The target was a DUF2948 domain-containing protein from bacteria.

Target sequence: MIVELQLKGLKNKVDSSLKLKAFDEEGLTIISSLCQDSIIKINEFGYEQKSKRFAILMNRFCHEKENNKRIRSALHFDYVQKIKMKNINTKNKDETLVMLAVRFEVASMPSGSIVIEFSGNKAINLTIENIEVFLTDIGDSWVTNRKPDHDVD

Starting minibinder sequence: HDARRMRRRIRQVVREGLKRGLSDEDIMALLLIVVFGFNPRVRRALKREHPEIYRLFEGAQESVEGVFEALRFAKRHPREWRRALRVMKRAKRQ

Backbone model:
């Protein structure tokens, strides 16, 4: 899978880039918060059966930076046994998804489901043996004029 | 909603940690302090079992600088921190 090869060979020279690992629900909550508003093209996620890895390439909104920046990021989940999708047409390759949240639903600790929620009542459900999730920023960020408008308090 | 306040604090802590040149490991440690500090069951258990550490988490809930202070305590007192972690993880699951 393209994402897996890039993650293994990635050498990040920019100190402000994120490389975060999560092994429990607390870490997943952190990654979810940072990945909110990520933009994903339909054909930029996939599952590799041999490694049991589900991976997503995305344009992450850098909530942790100023000046409305985005960065290419990879998000992958290990120990994935089964994948189900809701309201996602994988044949529409130019359609984009907007990530809202990533959450864990326990079935029998440490096993359960990771639910990736997108705008438009779309979702990906991953059946997992345990939480092992990696967020890695790739390359340099760029400025965007679009600011997400959904955390107004 | 506590979830929105927690997300904002997470983002603030990452921003400040990156500005200070902290490692990814230290940033994650700061963020775990935030996540546990926004859990009322965890706060109640800490107040009961570890009141000194509970006061640190009150400071961490009040400000980003309080989060950094809690991390500095954790690094200087690793045995006390591990004890508190056990309490916090147990309380979260109740």

All structures and binding effects described here were predicted by computation, and none was measured.

The first variant changed the binder's I to L at position 10, R to P at position 15 and L to T at position 32, and was predicted to be very harmful. Originally, I10 and R15 in helix 1 lay against target I30, S33 and E64, and L32 in helix 2 against target E26. No reliable complex emerged afterward. Proline may have disrupted helix 1, but its effect was not isolated.

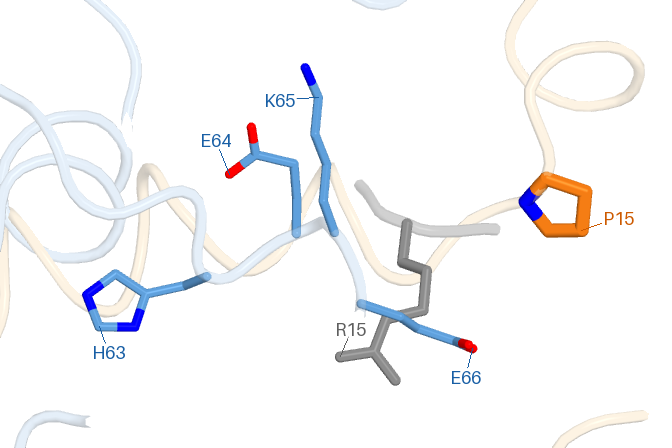
R to P at position 15 near target H63 and E64, overlaid on the earlier pose, with the old side chain gray, the new one orange and target residues blue. Dashes in these pictures mark polar contacts in a single prediction; the text counts only contacts that most of the models share.

Changing R to K at position 11, R to D at position 15 and L to Q at position 18 was predicted to be harmful. In the starting design, R11 hydrogen-bonded to target S33 and Q36 and paired with target D151, while binder L18 touched target L18. The variant could not be placed with confidence. Lysine offers fewer hydrogen bonds than arginine, and aspartate may have been repelled by target E64.

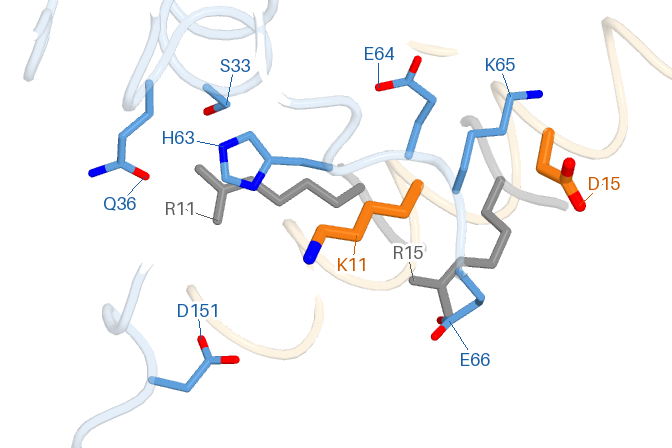
R to K at position 11 and R to D at position 15, with target S33, Q36, E64 and D151.

Next came Q to E at position 12 and L to K at position 32, a pair predicted to be very helpful. Position 12 made no lasting contact in either form. Where L32 had rested on target E26, K32 formed a salt bridge with target D24, and the binder shifted. A positive charge probably suited this acidic patch better than leucine did. This variant became the current lead.

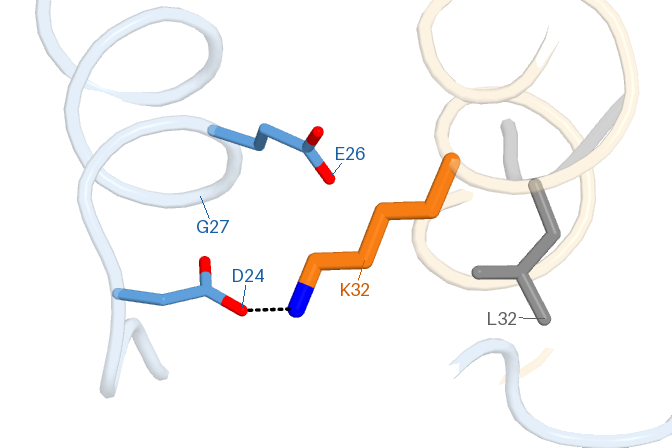
L to K at position 32 near target D24 and E26, with the old binder overlaid on the new pose.

A variant with R to L at position 7, I to L at position 10 and M to Q at position 28 was predicted to be strongly harmful. In the current lead, R7 made polar contacts with target S33, Q36 and D151, while I10 and M28 met target I30 from separate helices. With no dependable pose for the variant, the cause remained unclear.

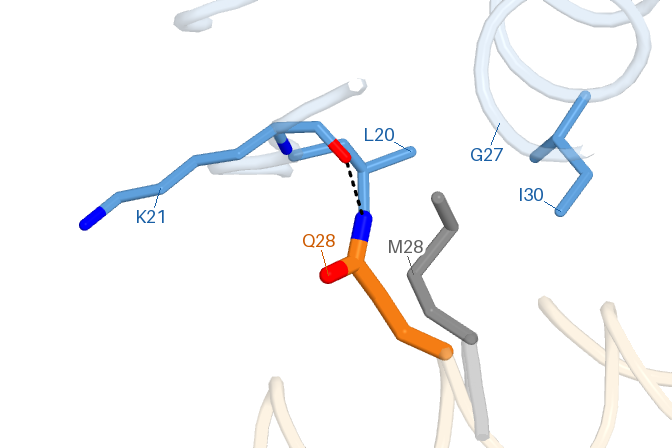
M to Q at position 28, with target L20, G27 and I30.

The prediction for R to K at position 11 with K to I at position 75 was very harmful. K11 gave up arginine's hydrogen bonds to target S33 and Q36 and turned toward target E64 and E66. The binder moved, separating its I10 from target S33 and its V14 from target L34. Position 75, in helix 5, had no steady contact, so losing R11 was the likelier cause despite the conserved charge.

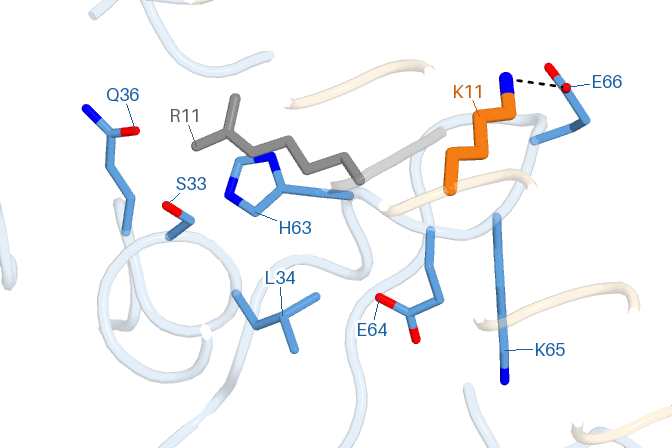
R to K at position 11, with target S33, Q36, E64 and E66.

On its own, D to Q at position 24 was predicted to be harmless, with no clear gain. This helix 2 residue kept its hydrogen bond to the backbone of target K19, added one to that of S17, and leaned on target L18 in place of L20. The current lead was retained.

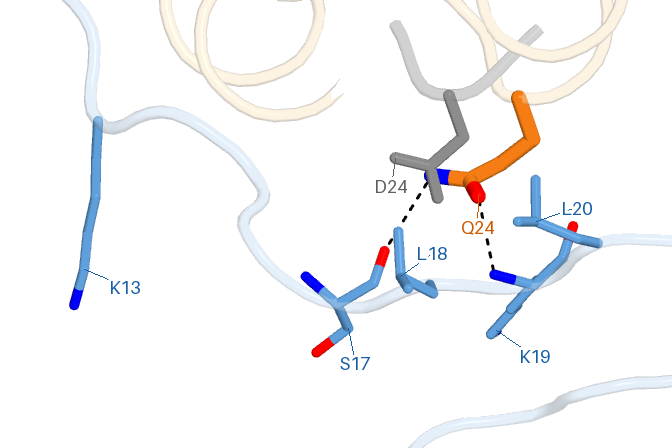
D to Q at position 24, with target S17, L18, K19 and L20.

When D to Q at position 24 was joined by Q to I at position 61 and K to A at position 92, the set was predicted to be helpful. Q24 again bonded to the target backbone at S17 and K19. Before and after, position 61 lacked steady contacts and position 92 only grazed target E26. The pose shifted, giving binder K89 in helix 6 a salt bridge to target D24 and costing R11 its bond to target S33. No single change could be credited, and all three entered the current lead.

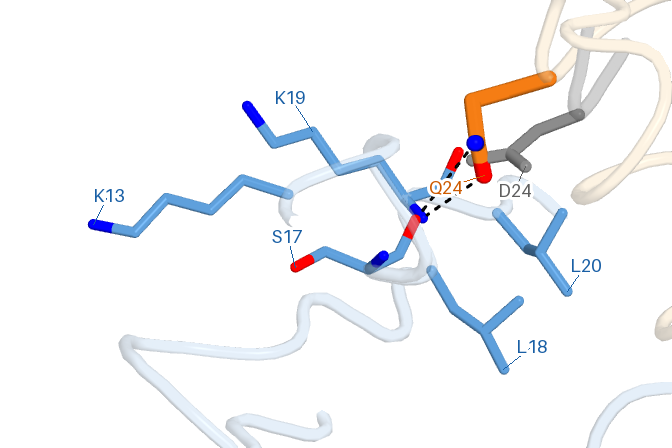
D to Q at position 24, beside target K13, S17 and K19.

Together, I to T at position 10 and V to H at position 14 were predicted to be very harmful. I10 had lain against target S33 and L34, whereas T10 held no stable contact. H14 kept valine's neighbors, target L34 and E64. More polar side chains probably matched the surface around that leucine poorly.

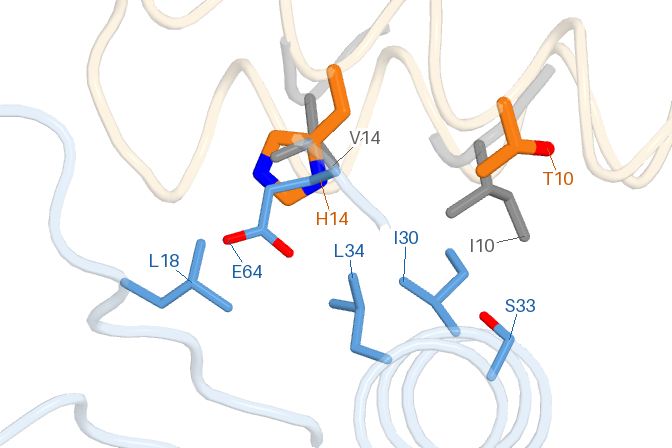
V to H at position 14 and I to T at position 10, with target S33, L34 and E64.

The following variant, R to K at position 4 with R to E at position 15, was predicted to be harmful. Position 4 only brushed the target's acidic tail either way. R15 had hydrogen-bonded to the backbone of target E64, while E15 lost that bond and sat near target E66, suggesting charge repulsion.

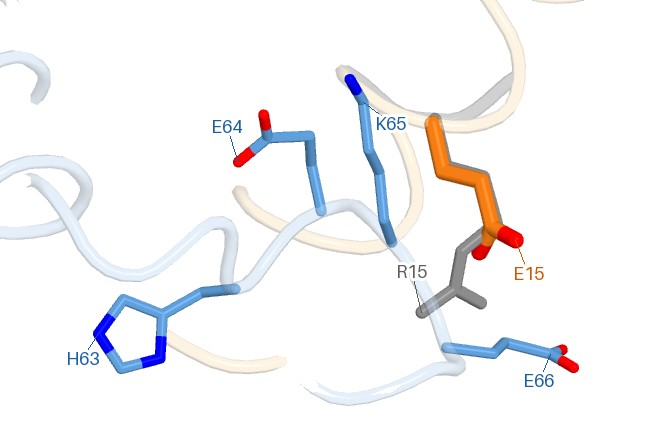
R to E at position 15, with target E64 and E66.

Combining R to H at position 7, R to S at position 11 and L to R at position 31 was predicted to be severely harmful. The replaced residues had contacted target S33, Q36, H63 and I30, and no trustworthy pose remained. Serine was probably too short to stand in for R11, and R31 would have brought a bulky charge toward the target's nonpolar I30.

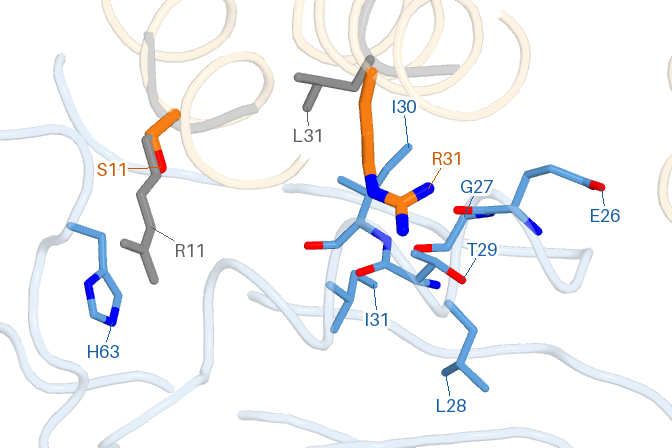
R to S at position 11 and L to R at position 31, overlaid on the earlier pose near target I30 and H63.

A very harmful effect was predicted for R to G at position 7, R to G at position 15 and K to M at position 32. The glycines scarcely reached target S33 and E64, and may also have loosened helix 1. M32 rested on target E26, and target D24 lost its salt bridges to both binder K32 and K89.

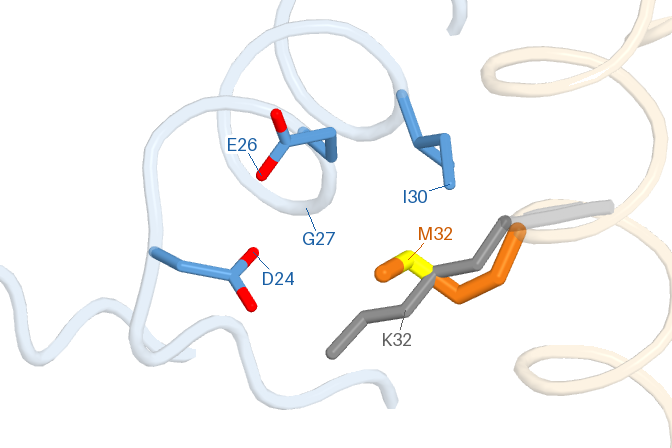
K to M at position 32, with target D24 and E26.

Another variant carried R to N at position 15, K to F at position 32 and F to H at position 36, and was predicted to be highly harmful. It removed the charge paired with target D24, the arginine bonded to target E64 and the phenyl ring against target E26. Its placement was too uncertain to show which mattered most.

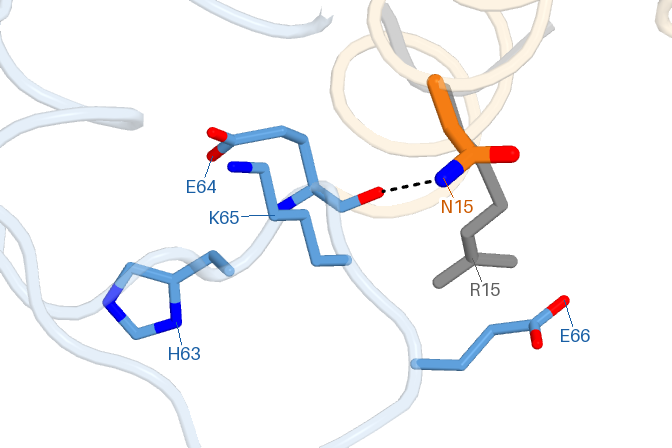
R to N at position 15, with target H63, E64 and E66.

The single change of L to G at position 31 was predicted to be helpful. Leucine had pressed on target I30, which glycine hardly touched. Binder R7 and R11 gained hydrogen bonds to target S33, although I10 lost contact with target L34 and V35 with target I30. Removing bulk from helix 2 may have let helix 1 settle better against the target. G31 was carried into the current lead.

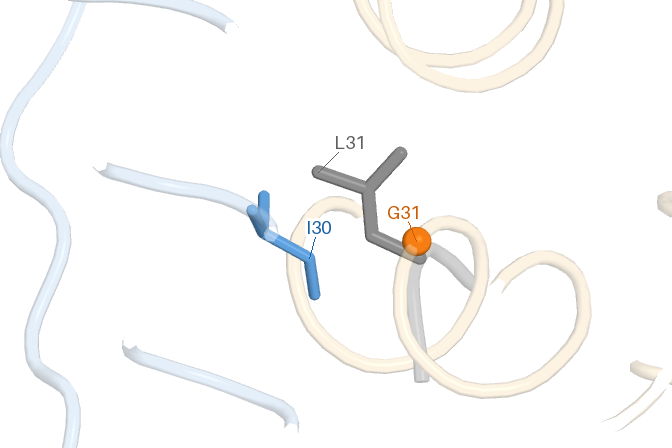
L to G at position 31, with target I30.

Changing R to V at position 15 and L to F at position 18 was predicted to be harmful. V15 still touched target E64 but lacked arginine's hydrogen bonds to the backbone of target H63 and E64. F18 kept the contact with target L18 and added target S16. The lost bonds offered a plausible explanation, though the changes were not separated.

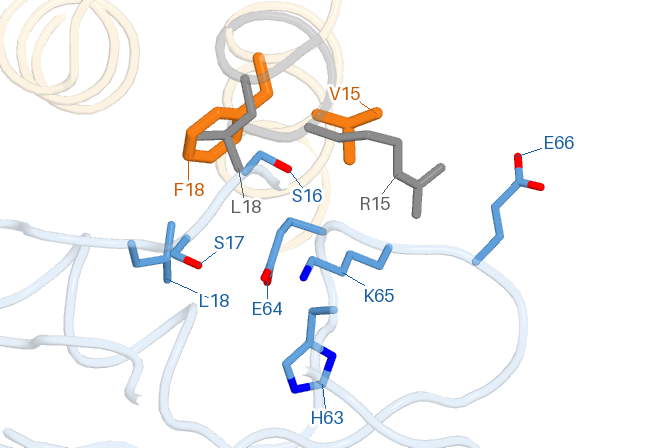
L to F at position 18 and R to V at position 15, with target S16, L18, H63 and E64.

For R to Q at position 11, Q to D at position 24 and M to Q at position 28, the predicted effect was harmful. Q11 held the backbone of target S33 but no longer bonded to target Q36. Binder D24 lost the backbone bonds to target S17 and K19. Q28 gained one to target K21 but gave up methionine's packing against target G27 and I30. Any of these losses could have contributed.

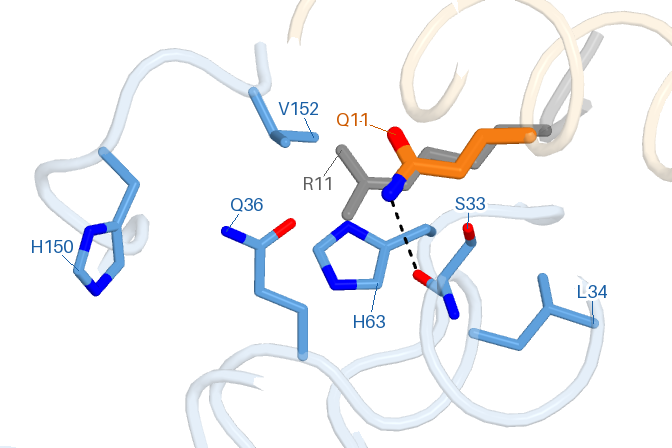
R to Q at position 11, with target S33, Q36 and H63.

The pairing of R to Q at position 7 and R to W at position 93 was predicted to be harmless, leaving the current lead in place. Q7 stayed against target S33 without the earlier backbone hydrogen bond. In helix 6, W93 lay on target V106 and M109, where arginine had only skimmed M109. The two effects may have been small or offsetting.

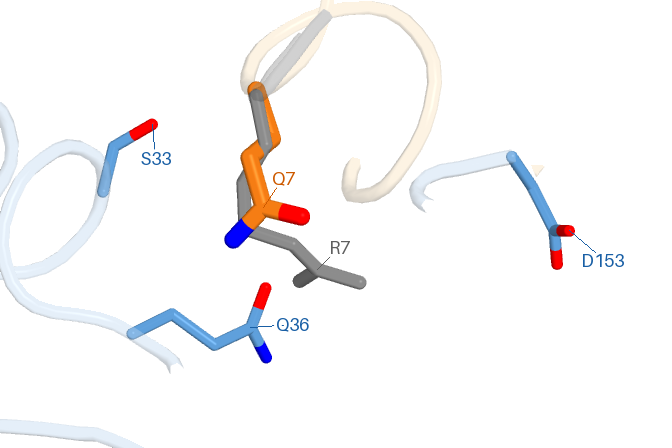
R to Q at position 7, with target S33, Q36 and D153.

Taken alone, G to W at position 31 was predicted to be very harmful. Glycine had sat just within reach of target I30, and with tryptophan no credible complex was obtained. Since glycine had also outperformed leucine, and arginine had appeared in a very harmful variant, space here was probably limited.

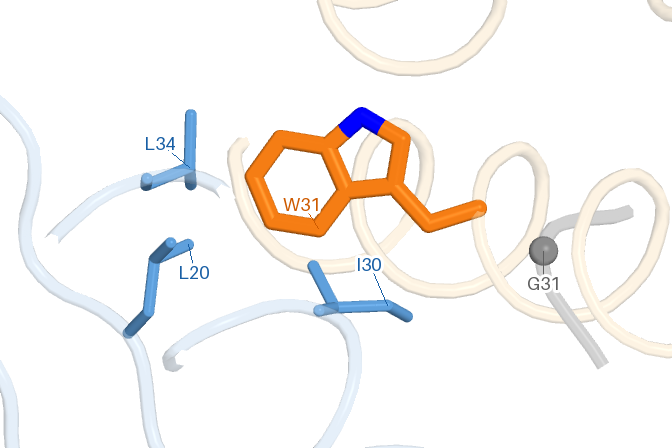
G to W at position 31, with target L20, I30 and L34.

A change of I to V at position 10 was predicted to be harmless but brought no clear benefit, and was not kept. The shorter side chain lost contact with target S33 while remaining on target I30, which suggested that this branched, nonpolar contact was sufficient.

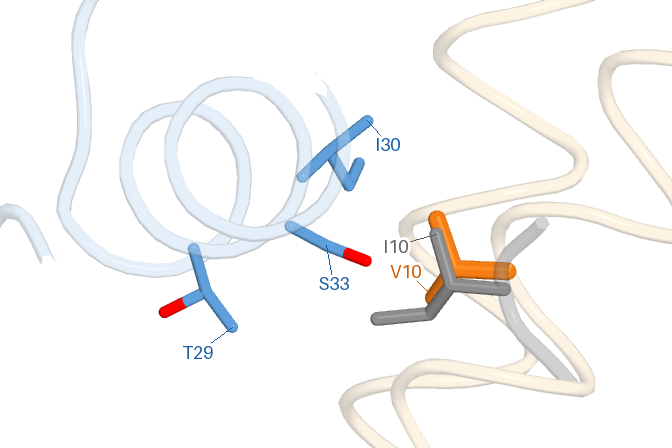
I to V at position 10, with target T29, I30 and S33.

The best design overall was the variant that introduced G31, which also carried E12, Q24, K32, I61 and A92. It was predicted to be far better than the starting design, with a confidently modelled interface.

Final sequence: HDARRMRRRIREVVREGLKRGLSQEDIMALGKIVVFGFNPRVRRALKREHPEIYRLFEGAIESVEGVFEALRFAKRHPREWRRALRVMKRAARQ

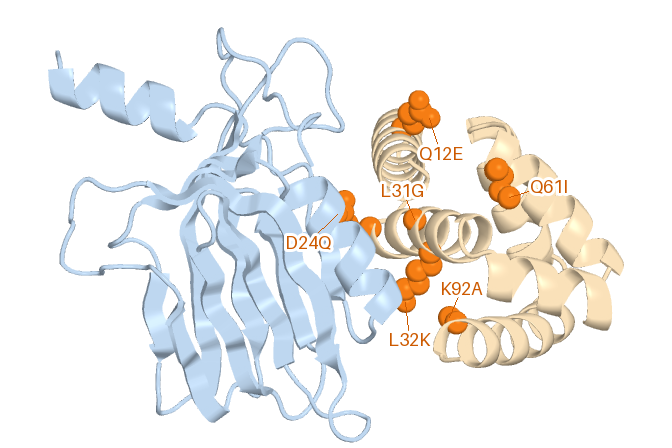
The whole final complex, with the target pale blue, the binder pale orange and side chains differing from the start as orange spheres.

The predictions favored a binder that surrounded the target's nonpolar L18, L20, I30 and L34 with hydrogen bonds and positive charges. On helix 1, this meant arginine at position 11 for target S33 and Q36, arginine at position 15 for the backbone of target H63 and E64, and nonpolar side chains at positions 10, 14 and 18. Position 10 accepted isoleucine or valine, and position 7 tolerated glutamine alongside W93. On helix 2, they favored methionine at position 28, glycine at position 31 and lysine at position 32, which joined binder K89 at the acidic patch of target D24 and E26. Binder Q24 bonded to the target backbone but was neutral alone.

The clearest thing to avoid was bulk at position 31. Variants that replaced R11, even with lysine, replaced R15, removed the charge of K32 or made positions 10, 14, 18 or 28 polar were also predicted to be harmful, although that evidence came from combined changes.